# A small helical binder meets a LytTR domain

A tryptophan sits on a loop of our target, an HTH LytTR-type domain-containing protein from Paenibacillus, offering a broad ring for a binder to rest against. Nearby lie short strands and loops dotted with charged side chains.

Target sequence: MEWNRTLAVTKDADGKSGLFSLSVDDILFFRIVSGRLIAHTSTDKYYLVGGEKINRFLSALNSSGCHFYRSDRGDIPDITKIRKFNKDWARAYFTDCPDAKSKFIYISRHRFNEFVELTMKHNAYIRELENQPQ

Starting minibinder: MEEIAEKYIEKLEKLTEKLINEHKKNPNDKKIEKRLDLAFYSYIDLVKEYEFGDFKMVIKLYKEFIKKFLAQ

Folding the sequences together gives this model.
């Protein structure tokens, strides 16, 4: 039985809102705060249920066809969803025309150019695969 | 406590923005780069703790930042 591409999450840190299924296709990035792994969609954030080691969790996701790569100590974007970079603030946005409400992730300042190049190369490869004749 | 945390974040944001602009004018100045790195990563830590709702941690981290920044 294949994985259904959902994660068990709650809307609050204490789990009092109950369990919800969140599609990984809606997740723009994960953010680590005080040891908690938080999944961000375009509009909301959700707290993951469970205490799995983060590296093992990410490995499992990426082995299952996801593209979550750490950009700094605490931000783990889906690199296929990044649309715009800002070098001054070392940020990446998930929309072409970000405004004050747009979500973003941070990229390590000293690895910024490297991360941009990796993101573009990875996404160019994915687009080549999708453009192959059926 | 939330209001104090917000004021500290705003102060660090303005300082970080100033240092970003100074670094752009003098990109090879190692003193500016070191000050920018400290301010930038401290700012990120404050914002993430504020988003989590730990305002006491925001205040603690700001005070630690100021101490380190003035010692440079």
């Amino acid at each position: 039985m294949e994985w259904n591409r959902t994660l068990a999450v709650t809307k609050d840190a204490d789990g009092k809102s109950g369990l919800f299924s969140l599609s990984v296709d809606d997740i723009l990035f994960f953010r680590i705060v005080s040891g908690r792994l938080i999944a961000h969609t375009s509009t909301d954030k959700y707290y993951l249920v469970g205490g799995e080691k983060i590296n093992r969790f990410l490995s499992a996701l990426n082995s299952s066809g996801c593209h979550f790569y750490r950009s700094d100590r605490g931000d783990i974007p889906d690199i296929t969803k990044i649309r715009k970079f800002n070098k001054d603030w070392a940020r990446a946005y998930f929309t072409d025309c970000p405004d004050a409400k747009s979500k973003f992730i941070y990229i390590s300042r000293h690895r910024f150019n490297e991360f941009v190049e990796l993101t573009m190369k990875h996404n160019a490869y994915i687009r080549e695969l999708e453009n192959q004749p059926q | 406590m939330e209001e104090i945390a917000e004021k500290y974040i705003e102060k660090l944001e303005k300082l970080t923005e100033k240092l970003i602009n100074e670094h752009k004018k003098n990109p090879n100045d190692k003193k500016i780069e070191k000050r920018l790195d400290l301010a930038f990563y401290s700012y990120i830590d404050l914002v993430k703790e504020y988003e989590f709702g730990d305002f006491k941690m925001v205040i603690k981290l700001y005070k630690e930042f100021i101490k380190k920044f003035l010692a440079q």

The 72-residue binder meets the target's Trp89 and Asp88 mainly with its first helix, while its second helix runs across the rest of the site. Each candidate adds one binder mutation to the current lead, the best design so far. All structures and outcomes here are computed, not measured in a lab.

## Along the second helix

Problem: The binder's Lys48 forms salt bridges with the target's Asp72 and Asp75 and lies against Val33 and the like-charged Arg31. What does p.Lys48Arg do?

Solution: The candidate is predicted to bind better and becomes the current lead. Arginine keeps both bridges, stays near Arg31 and reaches the target's Gly74. Its broad charged tip probably spans two aspartates more easily.

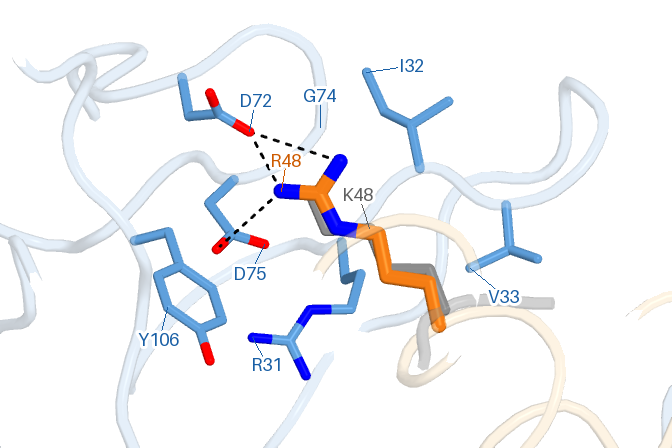
Close-up of p.Lys48Arg near target Arg31, Asp72 and Asp75, with the old side chain gray, the new one orange and target residues blue. Dashes in these pictures mark polar contacts in a single prediction; the text follows the consensus of the predictions, so the two can differ.

Problem: The binder's Phe40 nestles among the target's Trp89, Ala90, Tyr106 and Arg109. How does p.Phe40Asp fare?

Solution: Predicted binding is weaker. Aspartate pairs with Arg109, but the ring's packing disappears, along with contacts from the binder's Asp37, Tyr41 and Tyr43. One new salt bridge seems poor payment for an emptied, largely nonpolar pocket.

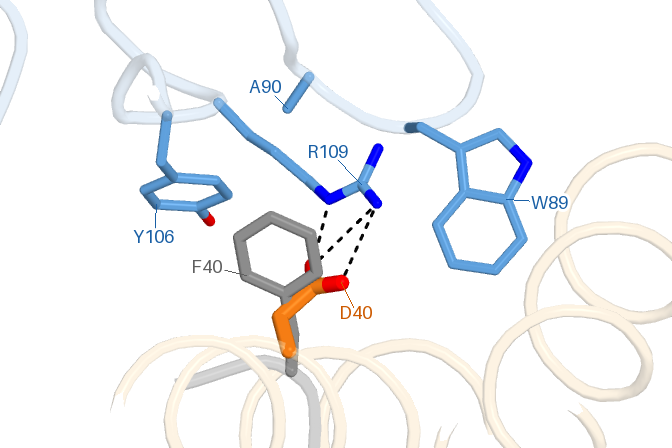
p.Phe40Asp among target Trp89, Ala90, Tyr106 and Arg109.

## The strand-facing end

Problem: The binder's Phe52 leans on the target's Val33, Arg36 and Tyr47. What follows from p.Phe52Val?

Solution: This mutation is predicted to be helpful and joins the current lead. Valine touches only Val33, so the contacts alone do not explain the gain. The ring may have been an awkward fit.

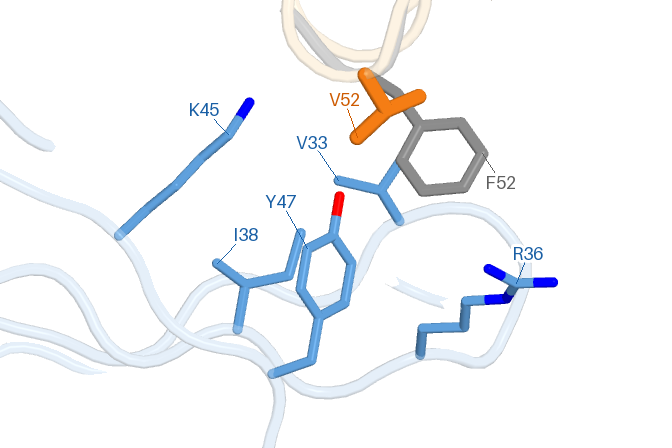
p.Phe52Val beside target Val33, Arg36 and Tyr47.

Problem: The binder's Glu51 makes a salt bridge to the target's Arg31, a hydrogen bond to His40 and a backbone hydrogen bond with Lys45. What happens with p.Glu51Gln?

Solution: It is predicted to bind worse. Glutamine keeps the backbone bond, but loses His40 and offers Arg31 only a hydrogen bond. With the shape nearly unchanged, the missing charge is the likely cause.

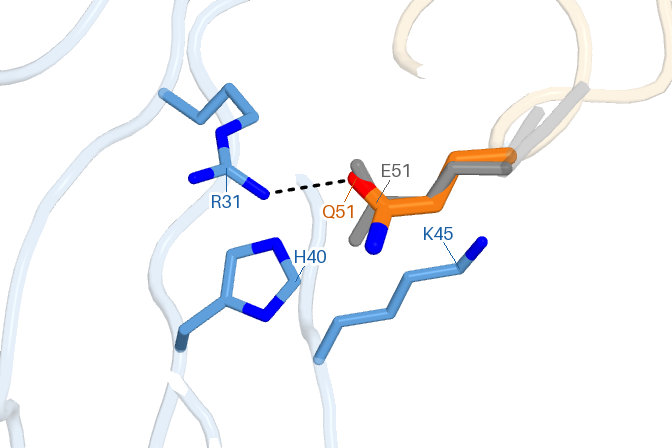
p.Glu51Gln with target Arg31, His40 and Lys45.

Problem: From that same glutamate, bonded to the target's Arg31, His40 and Lys45, where does p.Glu51Leu lead?

Solution: Predicted binding is much weaker. Leucine only grazes Arg31 and Lys45. It has neither charge nor polar tip, which plausibly makes it costlier than glutamine. Glu51 stays.

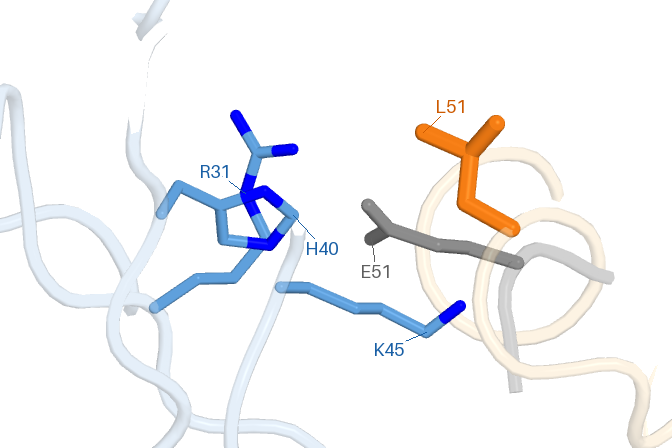
p.Glu51Leu with target Arg31, His40 and Lys45.

## Opposite the two aspartates

Problem: The binder's Arg48 bridges the target's Asp72 and Asp75 while touching Arg31, Val33 and Gly74. What is the effect of p.Arg48Asn?

Solution: The candidate is predicted to bind far worse. Asparagine touches only Val33, the binder shifts, and its Lys24 and Tyr41 lose contacts. A short, neutral side chain apparently cannot hold this anchor point.

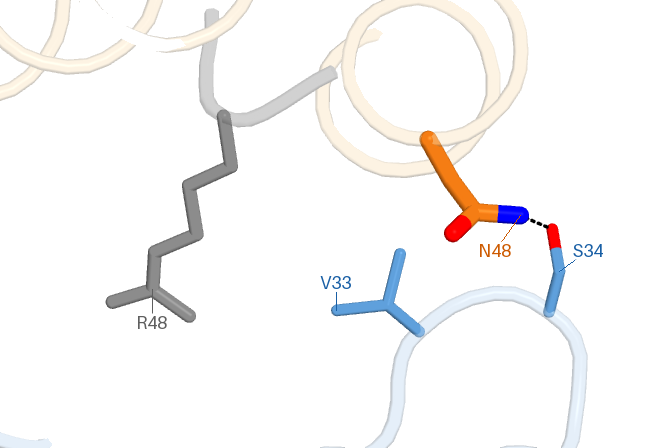
p.Arg48Asn near target Val33 and Ser34, with the old binder laid onto the new pose.

Problem: How does p.Arg48Val compare with the arginine that links the target's Asp72 and Asp75?

Solution: It is predicted to be very harmful, and no reliable binding arrangement emerges. There are no new contacts to interpret, though valine has no way to form either salt bridge.

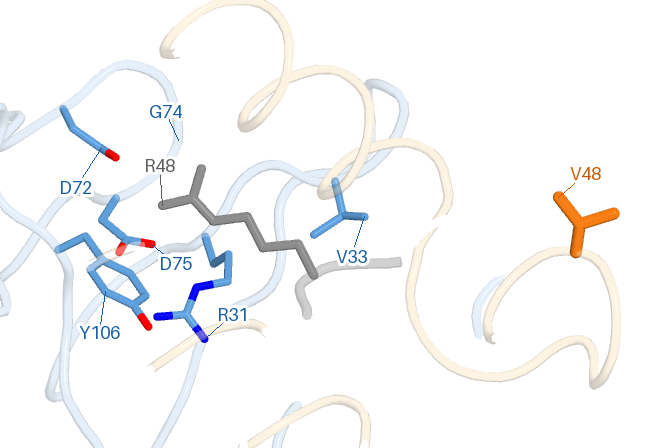
p.Arg48Val laid onto the earlier design's pose, near target Asp72 and Asp75.

## Beside the target's Arg109

Problem: The binder's Leu36 rests against the target's Arg109. What comes of p.Leu36Lys?

Solution: Predicted binding weakens sharply. Lysine puts a positive charge beside Arg109, the binder's Asp37 loses its bridge to that residue, and binder Arg48 ends up near target Arg73. Repulsion probably unsettles the interface.

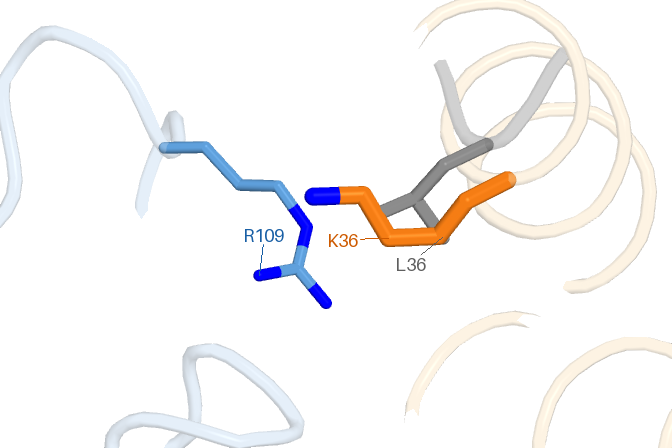
p.Leu36Lys next to target Arg109.

Problem: The binder's Asp37 forms a salt bridge with the target's Arg109. What about p.Asp37Tyr?

Solution: This candidate is predicted to bind much worse, and its placement on the target is too uncertain to read. Lost charge pairing or added bulk could be responsible. The current lead keeps Leu36 and Asp37.

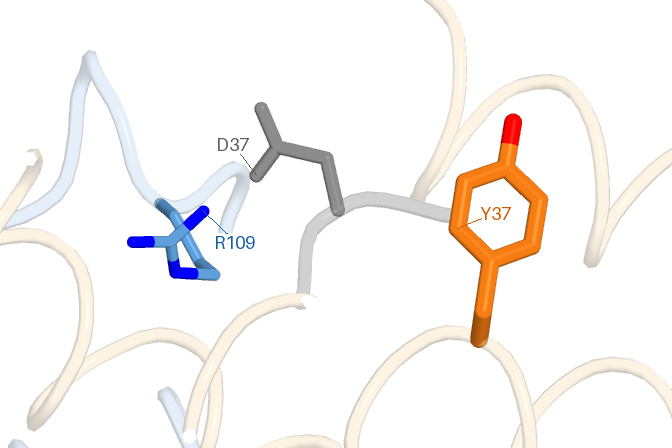
p.Asp37Tyr laid onto the earlier design's pose, beside target Arg109.

## Facing Tyr106 and Ser34 on the target

Problem: The binder's Ile44 sits against the target's Tyr106. How does p.Ile44Thr play out?

Solution: Predicted binding is stronger, giving a new current lead. Threonine touches the same ring, so no new partner explains the gain. A smaller side chain may let the helix settle more comfortably.

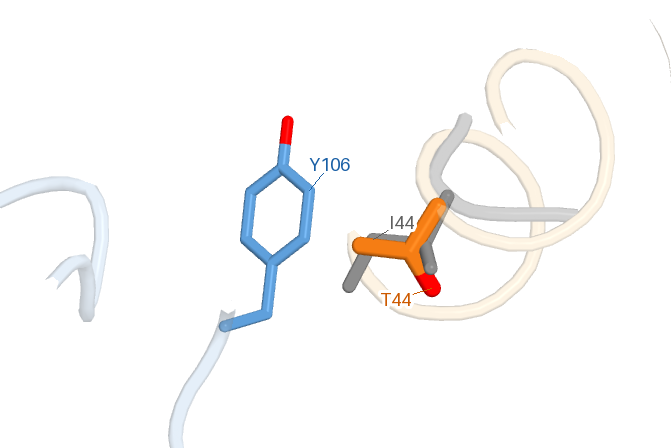
p.Ile44Thr against target Tyr106.

Problem: The binder's Glu49 hydrogen bonds to the target's Ser34. What does p.Glu49Tyr bring?

Solution: The mutation is predicted to be harmless, with no real gain, so Glu49 stays. Tyrosine gives up the bond and leans on the target's Val33, apparently an even trade.

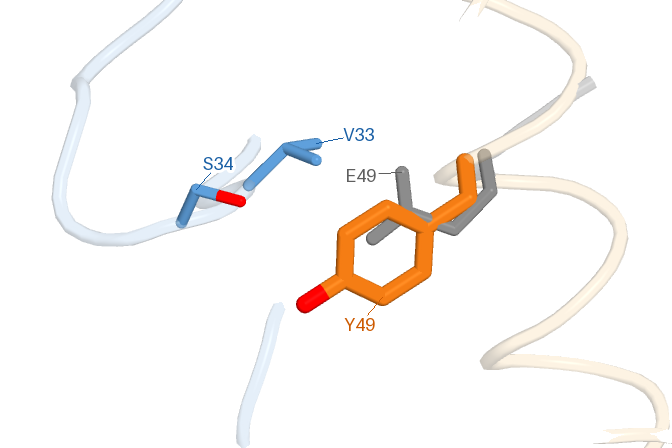
p.Glu49Tyr near target Val33 and Ser34.

## The target's His110 loop

Problem: The binder's Glu33 lies against the target's His110. What changes with p.Glu33Asp?

Solution: The candidate is predicted to bind better and takes over as current lead. Aspartate forms a salt bridge with the target's Arg109 and a hydrogen bond with His110. Being one carbon shorter seems to place the same charge where both can use it.

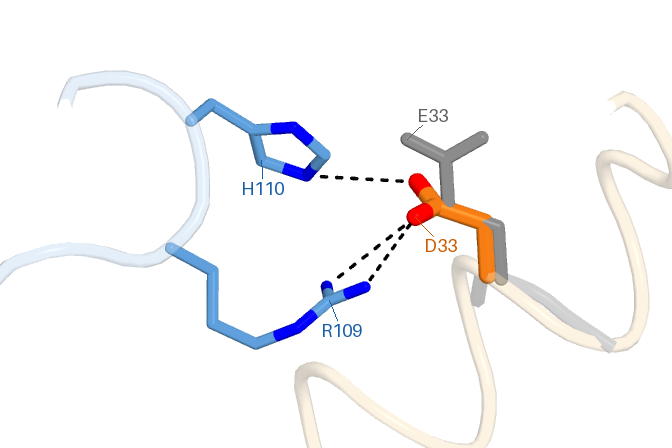
p.Glu33Asp with target Arg109 and His110.

Problem: With the binder's Asp33 now bonded to the target's Arg109 and His110, how does p.Asp33Ala do?

Solution: Predicted binding is weaker. Alanine merely brushes Arg109 and makes neither bond. This suggests that aspartate's advantage comes from a well-placed acid group rather than small size alone.

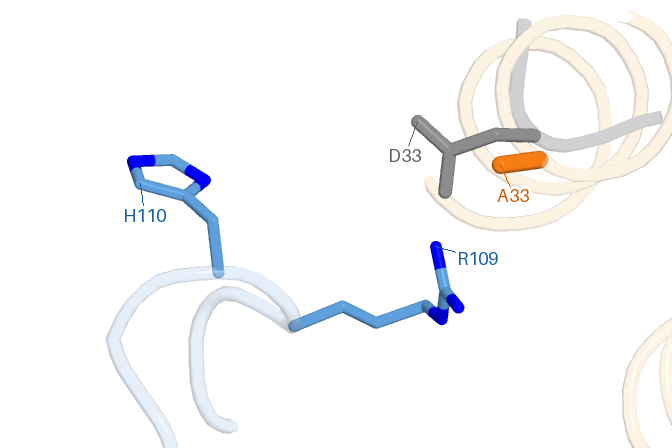
p.Asp33Ala with target Arg109 and His110.

## Around the target's Asp72 and Asp75

Problem: In the current lead, Arg48 still bridges the target's Asp72 and Asp75 and touches Arg31 and Gly74. What does p.Arg48Tyr yield?

Solution: It is predicted to bind worse. Tyrosine hydrogen bonds to Asp75 and rests on the target's Arg31, Val33 and Tyr106, while binder Tyr41 leaves target Ser108. Reach and a polar tip may partly replace the charge, making the loss milder than with asparagine or valine.

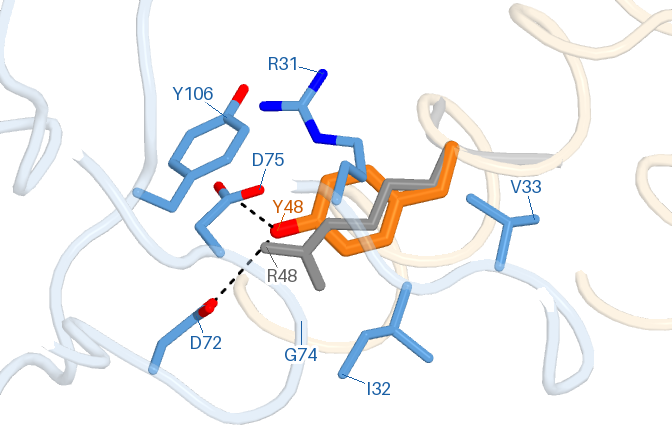
p.Arg48Tyr among target Arg31, Val33, Asp75 and Tyr106.

Problem: What happens when p.Arg48Ala replaces the arginine paired with the target's Asp72 and Asp75?

Solution: Predicted binding is far weaker. Alanine reaches only the target's Val33, and binder Tyr41 again loses target Ser108. Any relief from repulsion with Arg31 seems small beside two missing salt bridges.

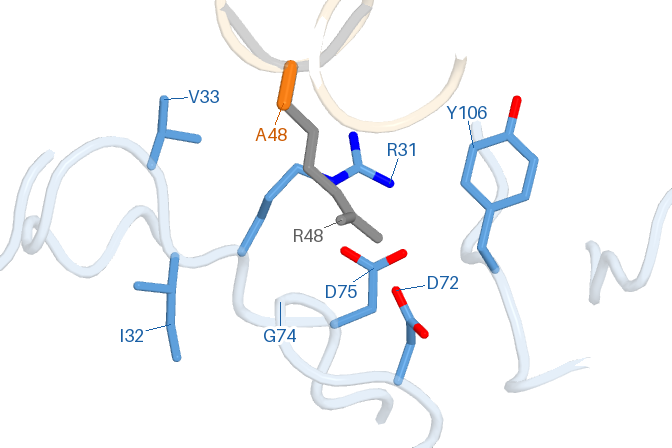
p.Arg48Ala near target Val33, Asp72 and Asp75.

Problem: The binder's Arg48 lies near the target's positive Arg31 as well as its two aspartates. How does the charge reversal p.Arg48Glu turn out?

Solution: It is predicted to be very harmful. Glutamate makes only a glancing contact with the target's Arg73, and the binder's Glu17, Tyr41 and Glu49 all lose contacts. The aspartates appear to set this spot's charge preference, and Arg48 stays.

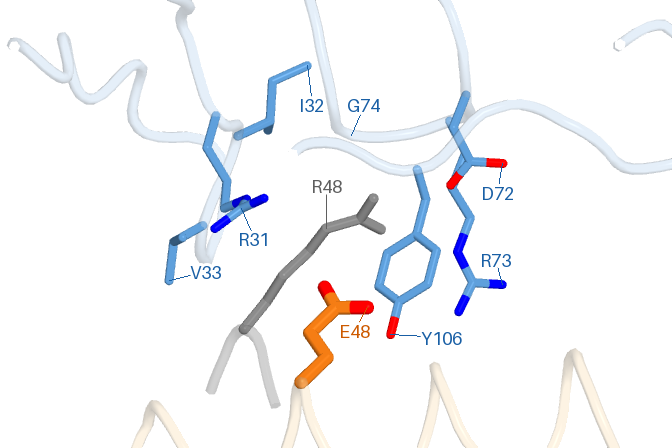
p.Arg48Glu near target Arg31, Asp72 and Arg73.

## The target's aromatic patch

Problem: The binder's Thr44 touches the target's Tyr106. What does the similarly shaped p.Thr44Val do?

Solution: Predicted binding is about the same, and threonine is retained. Valine also touches Tyr106, although binder Tyr41 loses target Ser108. Threonine's advantage over isoleucine therefore probably reflects size more than its hydroxyl.

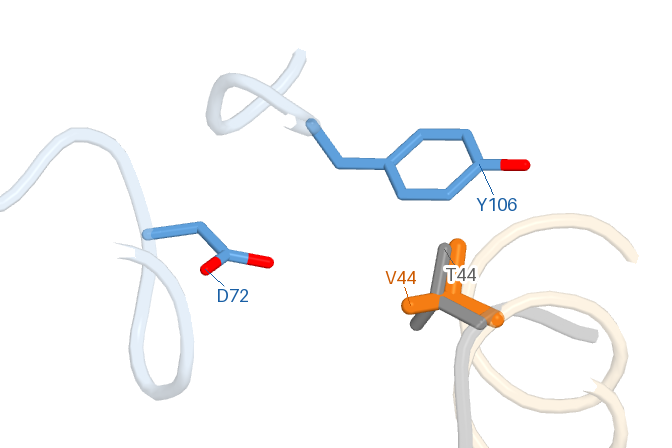
p.Thr44Val near target Asp72 and Tyr106.

Problem: The binder's Phe40 fills the space between the target's Trp89, Ala90, Tyr106 and Arg109. What results from p.Phe40Val?

Solution: The candidate is predicted to bind worse and is set aside. Valine scarcely reaches Trp89 and Arg109. The binder's Tyr41 moves from target Ser108 to Arg73, and binder Lys24 and Asp33 each lose a contact. Nonpolar character alone seems insufficient without the ring's bulk.

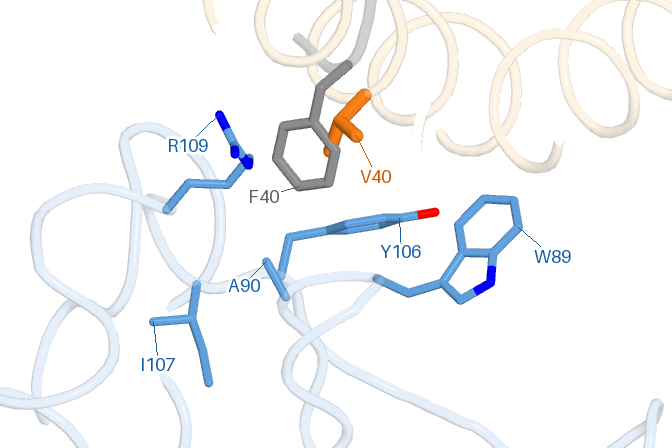
p.Phe40Val among target Trp89, Ala90, Tyr106 and Arg109.

## What this target wants from a binder

The best design carries p.Glu33Asp, p.Ile44Thr, p.Lys48Arg and p.Phe52Val. It is predicted to bind far better than the starting design, with a confidently modelled interface.

Final sequence: MEEIAEKYIEKLEKLTEKLINEHKKNPNDKKIDKRLDLAFYSYTDLVREYEVGDFKMVIKLYKEFIKKFLAQ

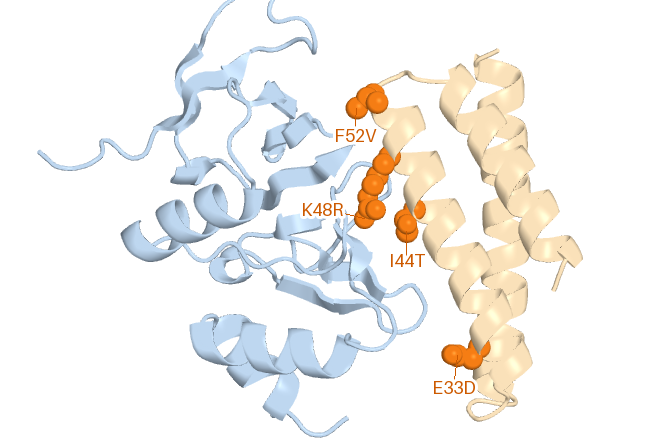
The final complex, with the target pale blue, the binder pale orange and side chains that differ from the start as orange spheres.

The predictions favor a large ring in the middle of the interface, with matched charges on either side. Binder Phe40 fills the pocket by the target's Trp89 and Tyr106. On one side, binder Arg48 spans target Asp72 and Asp75, and binder Glu51 pairs with target Arg31. On the other, binder Asp33 and Asp37 engage target Arg109 and His110, with an uncharged Leu36 alongside.

Compact side chains are favored at two binder positions, threonine or valine at 44 and valine at 52, while position 49 accepts glutamate or tyrosine. The first helix cradles the target's Trp89 and pairs Lys24 with target Asp88, though no candidate tests those binder residues.

The predictions advise against shrinking Phe40, removing the acids at binder positions 33, 37 and 51, or adding a positive charge beside the target's Arg109. At binder position 48, they disfavor short, neutral or acidic side chains and prefer the long, positively charged arginine.